The starting design is a 124-residue nanobody, modelled against a toprim domain-containing protein from the Rhizobium/Agrobacterium group. All structures and outcomes here come from prediction, and real binding may differ.

Target sequence: MLFRFGAIDALRLCVTEAAIDAMSLAAFEGLREGSLYLSTGGGWSPNTEAAIRRRAVRLGTQLVAATDANIQGETFASRLRDIADEAGCDWLRLTPPADDWNDALRAREAEKKQRENVGRRGLPHARRSRQG

Starting nanobody: EVQLVESGGGLVQPGGSLRLSCAASGRIDNIYLMGWYRQAPGKGRELVAGIMAKGGTTGYADSVKGRFTISRDNAKNTLYLQMNSLRPEDTAVYYCAFKKRNLSYYVVEPESYWGQGTLVTVSS

In silico complex, binder last:
């Protein structure tokens, strides 16, 4: 069964390699409107391919290859491009800014926590100017 | 920015060998994958072989495993593809590509640097 999360009639189809990466991408972009987040489950099965092809043929579809930044991720991105070309839909490679979207989300959260800690330690001594 | 120049393509008989080279010049920051792609007439562009910038892990398409070997020479800033036991179905334009990490999630920037391609024809 293909993991999927988001709007059932979405035209922006974001394909990742694992359920955690689909959820992490969704969190990273704030559940972007009109998006469905999919996971291949670490492989490429006939059922996965068929499910993607059925959705790609709908008018106005964008197939977003959000697979990992590695050899397997690029292999899957190329397969997704073939599907998009056959279906006549738009294709986009959305490479995570880390090895995968879970790593990307963790890195962003760690940086946010470090800024919060620096801010707390500096508050008693700093006259700060906040700009929006 | 990176500039990539492929060489080594040509006409070869089935069972023959060729060695493709991809000379890279310029700044090569944030590259996570260096690879060879190929595109036969009427077909999509296929990742044939890749090498991870960190750790040097390699991977190959099933159709070329055991026949093709990807390697790099960091001193010469050059990526190689050794192609042995060539078959007519290996006929394609071969492109080297350096894949860049996306530093901004929402920015549409070139994610890859590509060479112009080098033609490999395998024919008796």
């Amino acid at each position: 069964m293909l993991f999927r999360f988001g709007a059932i009639d979405a035209l922006r189809l974001c394909v990742t390699e694992a359920a955690i990466d689909a959820m992490s991408l969704a969190a990273f972009e704030g559940l972007r409107e009109g998006s469905l987040y999919l996971s291949t489950g670490g492989g490429w099965s006939p059922n996965t391919e068929a499910a993607i092809r059925r959705r790609a043929v709908r008018l106005g579809t964008q197939l977003v290859a959000a697979t990992d930044a590695n050899i397997q991720g690029e292999t899957f991105a190329s397969r997704l491009r073939d599907i998009a070309d056959e279906a006549g839909c738009d294709w986009l490679r959305l490479t995570p800014p880390a090895d995968d979207w879970n790593d990307a989300l963790r890195a962003r959260e760690a940086e946010k926590k470090q800024r919060e800690n620096v801010g707390r330690r500096g508050l008693p001594h700093a006259r700060r100017s906040r700009q929006g | 920015e990176v500039q990539l120049v492929e060489s080594g393509g040509g006409l070869v008989q089935p069972g023959g060998s060729l060695r493709l080279s991809c000379a890279a010049s310029g700044r090569i920051d944030n590259i996570y994958l260096m690879g060879w792609y190929r595109q036969a007439p009427g077909k999509g562009r296929e990742l044939v072989a890749g090498i991870m910038a960190k750790g040097g892990t390699t991977g190959y398409a099933d159709s070329v495993k055991g026949r093709f070997t990807i390697s790099r020479d960091n001193a010469k800033n050059t990526l190689y593809l050794q192609m042995n036991s060539l078959r007519p179905e290996d006929t394609a334009v071969y492109y080297c590509a350096f894949k860049k990490r996306n530093l901004s999630y929402y920015v549409v920037e070139p994610e890859s640097y590509w060479g112009q391609g080098t033609l490999v024809t395998v024919s008796s």

Numbering runs sequentially along each chain, without an antibody scheme. Edited residues always belong to the binder, and the partners they contact to the target.

The binder's Y32 (CDR1), L33 (CDR1), L47 (framework) and K99 (CDR3) surround the target's helical E74, while binder M52 (CDR2) rests on N70 and I71. CDR3 reaches further: its Y105 lies against F28, E29, L94 and W101, its R101 pairs with D99, and its E111 meets R93 and T95.

## Variant 1: Y106E and E109H

With Y106E and E109H, predicted affinity rises. In CDR3, Y106 only grazed F28, and the glutamate grazes L94 instead. E109 had no steady partner, whereas histidine lightly touches the strand residues R93 and L94. Binder N102 also gains a hydrogen bond to the T95 backbone, so a better-seated loop may explain the gain. Both edits enter the working design.

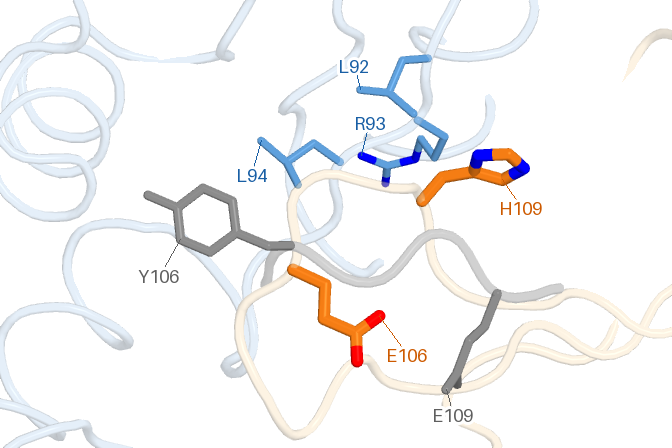
E109H and Y106E near target L92, R93 and L94, with the old binder laid onto the new pose (old side chains gray, new orange, target residues blue). Only one of the repeated predictions is pictured each time, with dashes for its possible hydrogen bonds; the discussion ignores those that don't recur across predictions.

## Variant 2: I51W and N102D

Binding after I51W and N102D is predicted to be much weaker, with no reliable pose. Tryptophan adds bulk where CDR2 brushed I71. Aspartate removes the side-chain hydrogen-bond donor at 102, which may matter beside the T95 backbone.

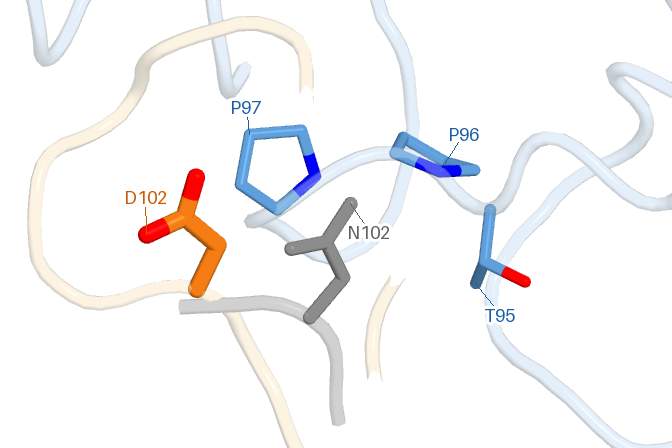
N102D beside target T95, P96 and P97.

## Variant 3: N102Y and V108L

N102Y with V108L should come out far behind the working design, and the model cannot place it confidently. N102 bonded to T95, and V108 skimmed L92 to L94. Both replacements are larger and might crowd CDR3 against this strand.

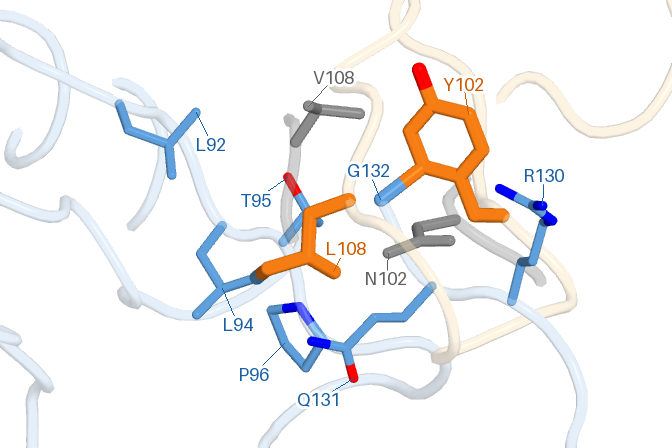
N102Y and V108L with target L92, L94, T95 and P96.

## Variant 4: T57Q and L103Y

Against the working design, T57Q with L103Y is expected to bind far worse. Both positions keep their faint contacts, 57 with I71 and 103 with P97. However, binder N102 loses its bond to T95, which hints that this bond helps hold CDR3.

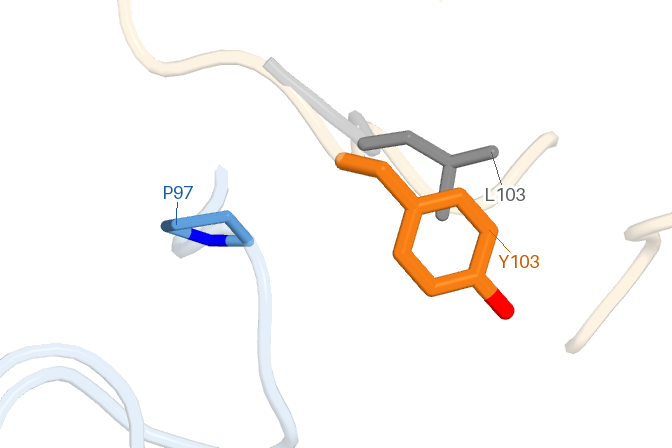
L103Y next to target P97.

## Variant 5: R101M and Y105F

The R101M and Y105F variant is dropped, with much poorer predicted binding and an uncertain pose. Methionine cannot reproduce the arginine's salt bridge to D99 or its bond to the A98 backbone. Phenylalanine keeps the ring but lacks the hydroxyl for bonding to E29. Either loss could contribute.

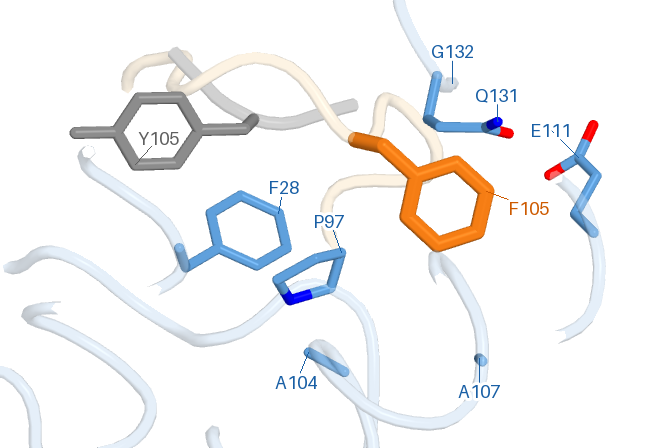
Y105F, laid onto the earlier design's pose, near target F28 and P97.

## Variant 6: T58S and R101E

T58S and R101E raise predicted affinity. Serine in CDR2 grazes I71 as threonine did, while E101 gives up the links to A98 and D99 and finds no steady partner. Binder L33 stops packing on E74, binder Y105 stops packing on E29, and framework R45 nears the like-charged target R81. These contacts do not explain the gain, but the salt bridge to D99 appears dispensable. Both edits join the working design.

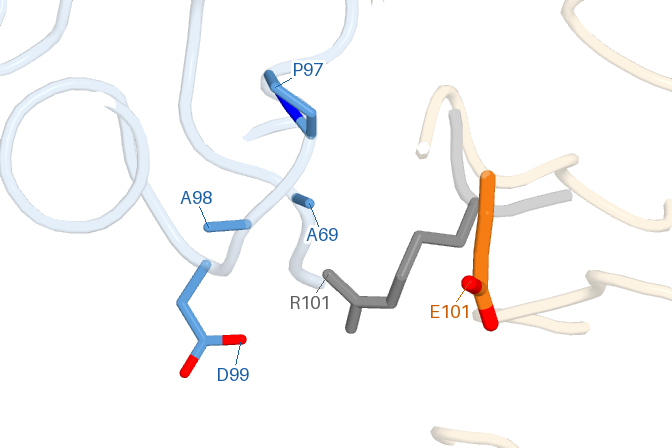
R101E with target A69, P97, A98 and D99.

## Variant 7: K99Q and Y105F

After K99Q and Y105F, modelled binding is far weaker and no pose is convincing. Neutral glutamine cannot form the lysine's salt bridge with E74, and phenylalanine again forfeits the bond to E29. Each edit thus removes a partner for a target glutamate.

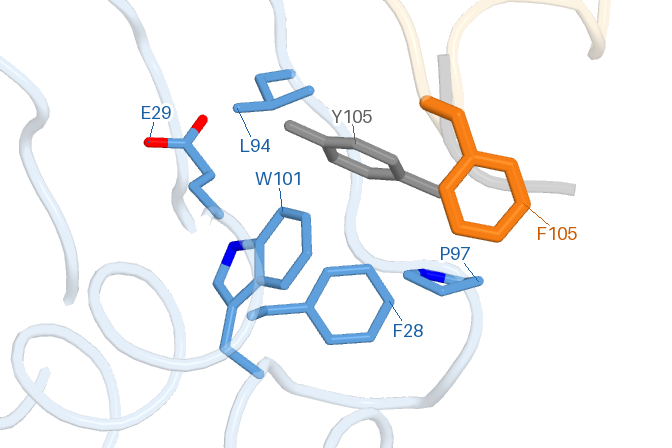
Y105F among target F28, E29, L94, P97 and W101.

## Variant 8: Y32D and V107A

If tested, Y32D with V107A should trail the working design badly, and its placement is unresolved. The tyrosine packed on A69, E74 and T95 and hydrogen-bonded to E74, which aspartate would probably repel. Alanine shortens the CDR3 side chain that lay against target R32.

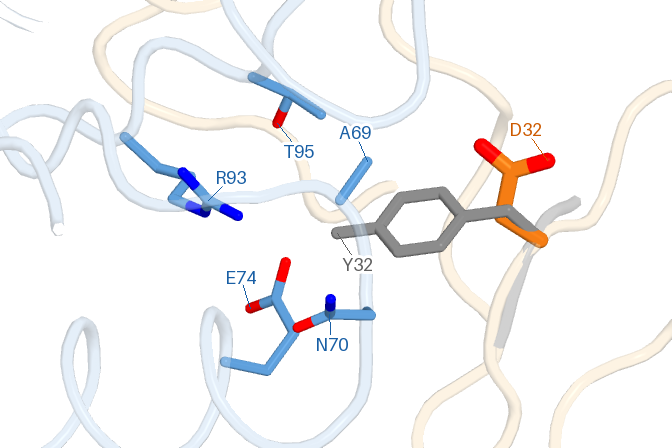
Y32D, laid onto the earlier design's pose, with target A69, E74 and T95.

## Variant 9: K99S and L103F

Relative to the working design, K99S with L103F binds much worse in the model, without a dependable pose. Serine has neither the length nor the charge that lysine offered E74. Phenylalanine enlarges a residue that scarcely met P97.

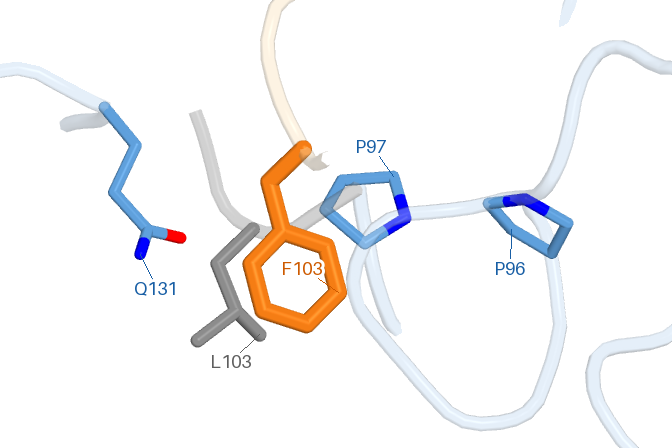
L103F near target P96, P97 and Q131.

## Variant 10: Y32D and G50Y

The Y32D and G50Y variant is set aside, as predicted binding falls steeply and its position is uncertain. Aspartate again replaces the ring beside E74. In CDR2, tyrosine may not fit where glycine lay close to I71.

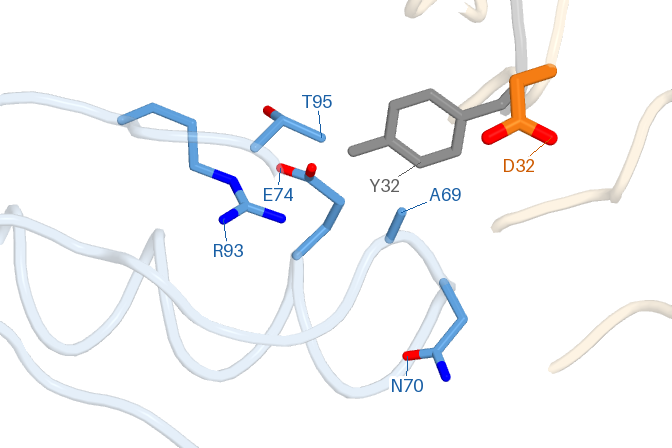
Y32D, overlaid on the earlier design's pose, beside target N70, E74 and R93.

## Variant 11: T57Y and K99F

T57Y and K99F sharply lower computed affinity, leaving no trustworthy pose. T57 hardly touched I71, so the likelier cause is phenylalanine, which offers the E74 carboxylate a nonpolar ring in place of a positive charge.

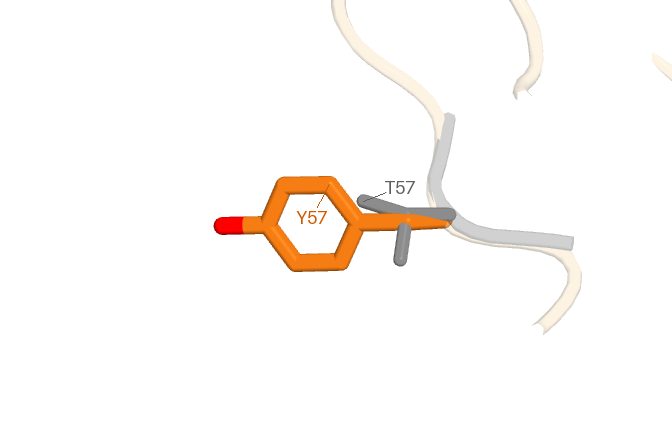
T57Y laid onto the earlier design's pose, with no target residue close enough to draw.

## Variant 12: M52Q and S58Y

Binding after M52Q and S58Y is expected to be much weaker, and the complex is poorly defined. Methionine packed on N70 and I71, and polar glutamine may suit the isoleucine less well. Tyrosine adds bulk where serine just reached I71.

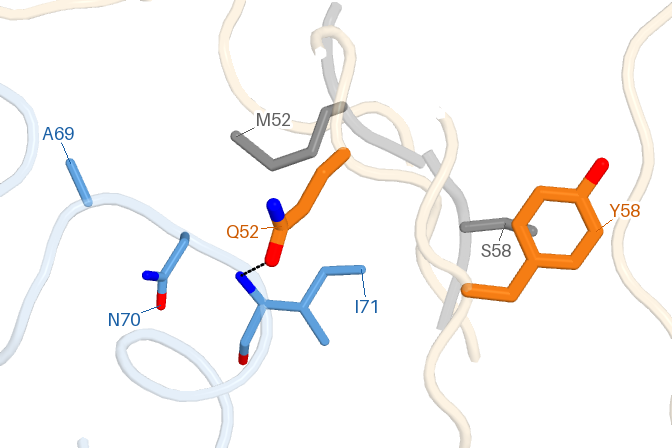
M52Q and S58Y with target A69, N70 and I71.

## Variant 13: Y32W and E111Q

Y32W with E111Q is predicted to finish far behind the working design, with no settled pose. Tryptophan stays aromatic but is larger and lacks the hydroxyl for E74. Glutamine neutralizes the CDR3 residue lying against the positive R93.

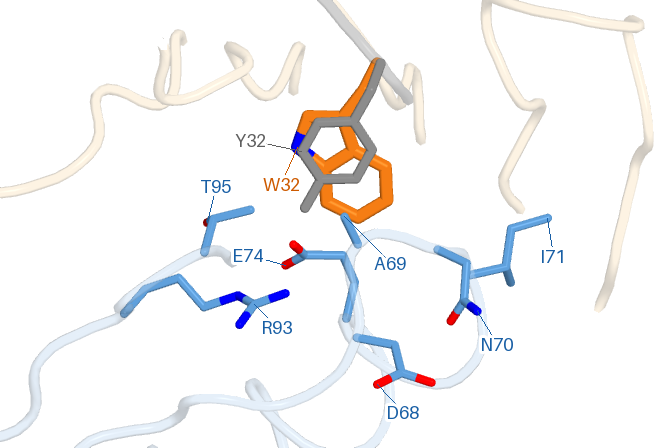
Y32W, laid onto the earlier design's pose, among target A69, N70, E74 and T95.

## Variant 14: N102G and L103V

Compared with the working design, N102G with L103V should bind far worse, and the model finds no clear placement. Glycine removes the side chain that packed on T95 and may loosen the loop. Valine shortens a marginal contact with P97.

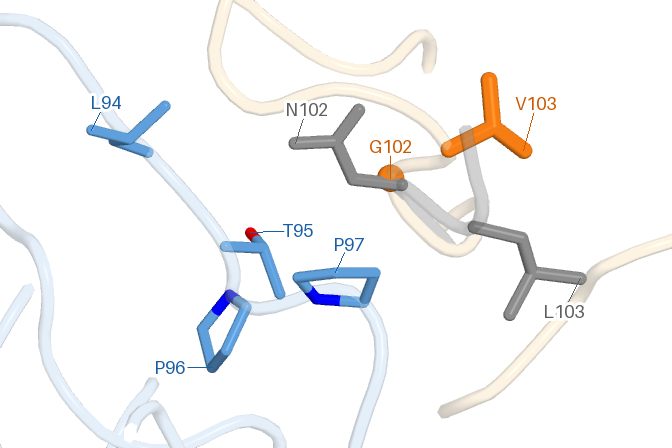
N102G and L103V along target L94 to P97.

## Variant 15: M52K and N102M

The M52K and N102M variant is discarded, with a large predicted loss and a doubtful pose. Lysine brings charge to the nonpolar I71, and methionine lacks asparagine's amide beside T95. Failures with acidic, aromatic, minimal and nonpolar replacements suggest that this amide matters, although none was tried alone.

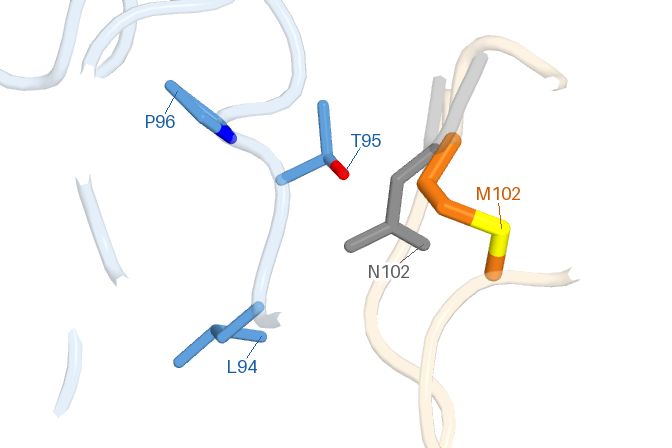
N102M, laid onto the earlier design's pose, near target L94, T95 and P96.

## Variant 16: L33W and L103I

With L33W and L103I, predicted affinity drops sharply and the pose is unreliable. Leucine 33 packed on I71, where tryptophan may be too large. The change near P97 looks mild, but its effect cannot be separated.

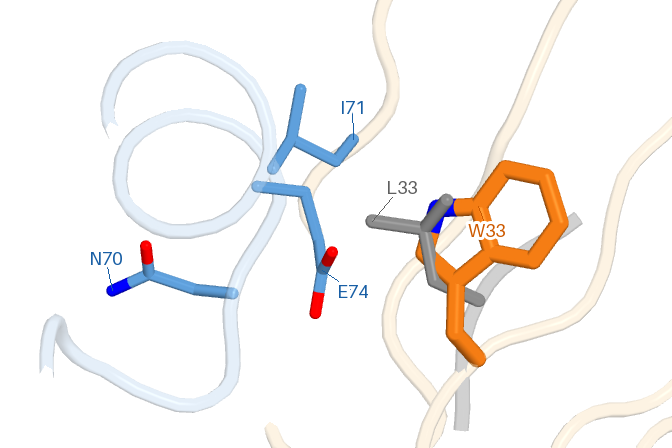
L33W beside target N70, I71 and E74.

## Variant 17: Y105N and V107T

Binding after Y105N and V107T is computed to be far weaker, with no assured placement. Asparagine gives up the ring that covered target F28, L94 and W101, and is probably too short to reach E29. Threonine makes the contact with target R32 more polar.

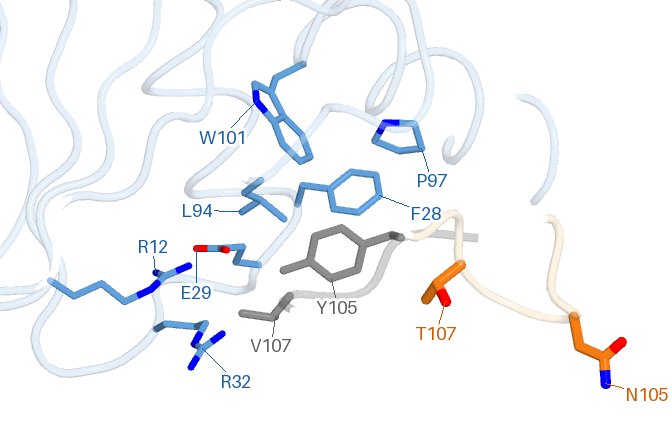
Y105N and V107T, laid onto the earlier design's pose, with target F28, E29, R32, L94 and W101.

## Variant 18: I51V and E106V

I51V with E106V should fall well behind the working design, a large loss with no credible pose. The original residues only brushed I71 and L94, respectively, so the contacts do not account for it.

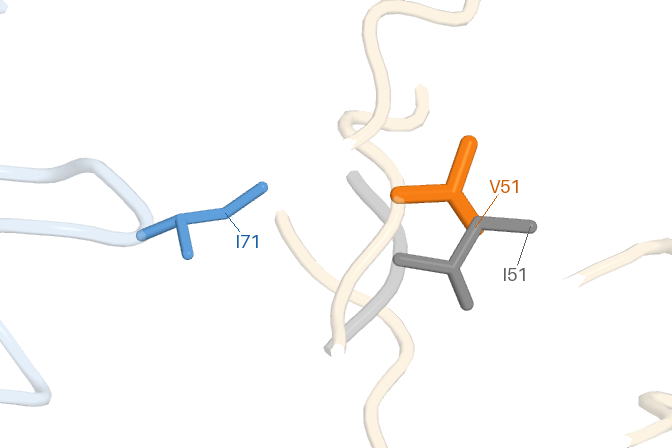
I51V near target I71.

## The final design and the target's preferences

The best design is variant 6, carrying T58S, R101E, Y106E and E109H. It is predicted to bind far better than the start, with moderate confidence in its interface.

Final nanobody: EVQLVESGGGLVQPGGSLRLSCAASGRIDNIYLMGWYRQAPGKGRELVAGIMAKGGTSGYADSVKGRFTISRDNAKNTLYLQMNSLRPEDTAVYYCAFKKENLSYEVVHPESYWGQGTLVTVSS

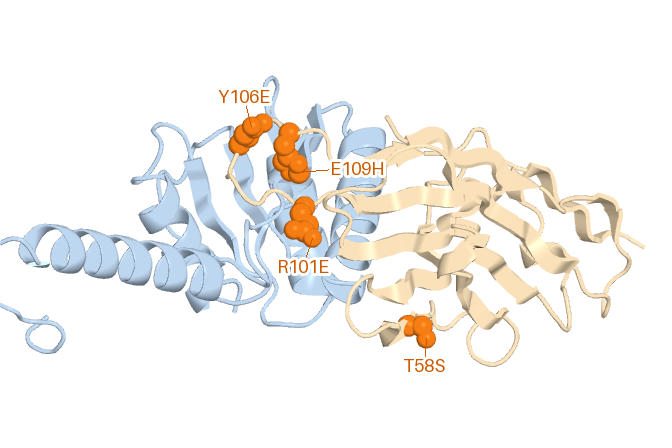
The final complex, with the target pale blue, the binder pale orange and side chains that differ from the start as orange spheres.

Because edits came in pairs, preferences at single positions are inferences. The predictions favor surrounding target E74 with a tyrosine at binder position 32, a positive lysine at 99 and the framework leucine at 47. Target I71 appears to suit moderately sized nonpolar side chains, such as binder L33 and M52.

In CDR3, they favor a tyrosine at 105, whose ring covers target F28, L94 and W101 while its hydroxyl meets E29. The target's R93 to T95 backbone takes hydrogen bonds from binder N102 and, in the final model, H109. Binder V107 and E111 pack on target R32 and R93, respectively, and arginine at binder position 101 is unnecessary.

The changes to avoid are those that remove polar partners of target E74, E29 or T95, or add bulky aromatics around target I71. Faint contact is no guarantee that a position can be freely edited, since even the pair I51V and E106V brings a large predicted loss.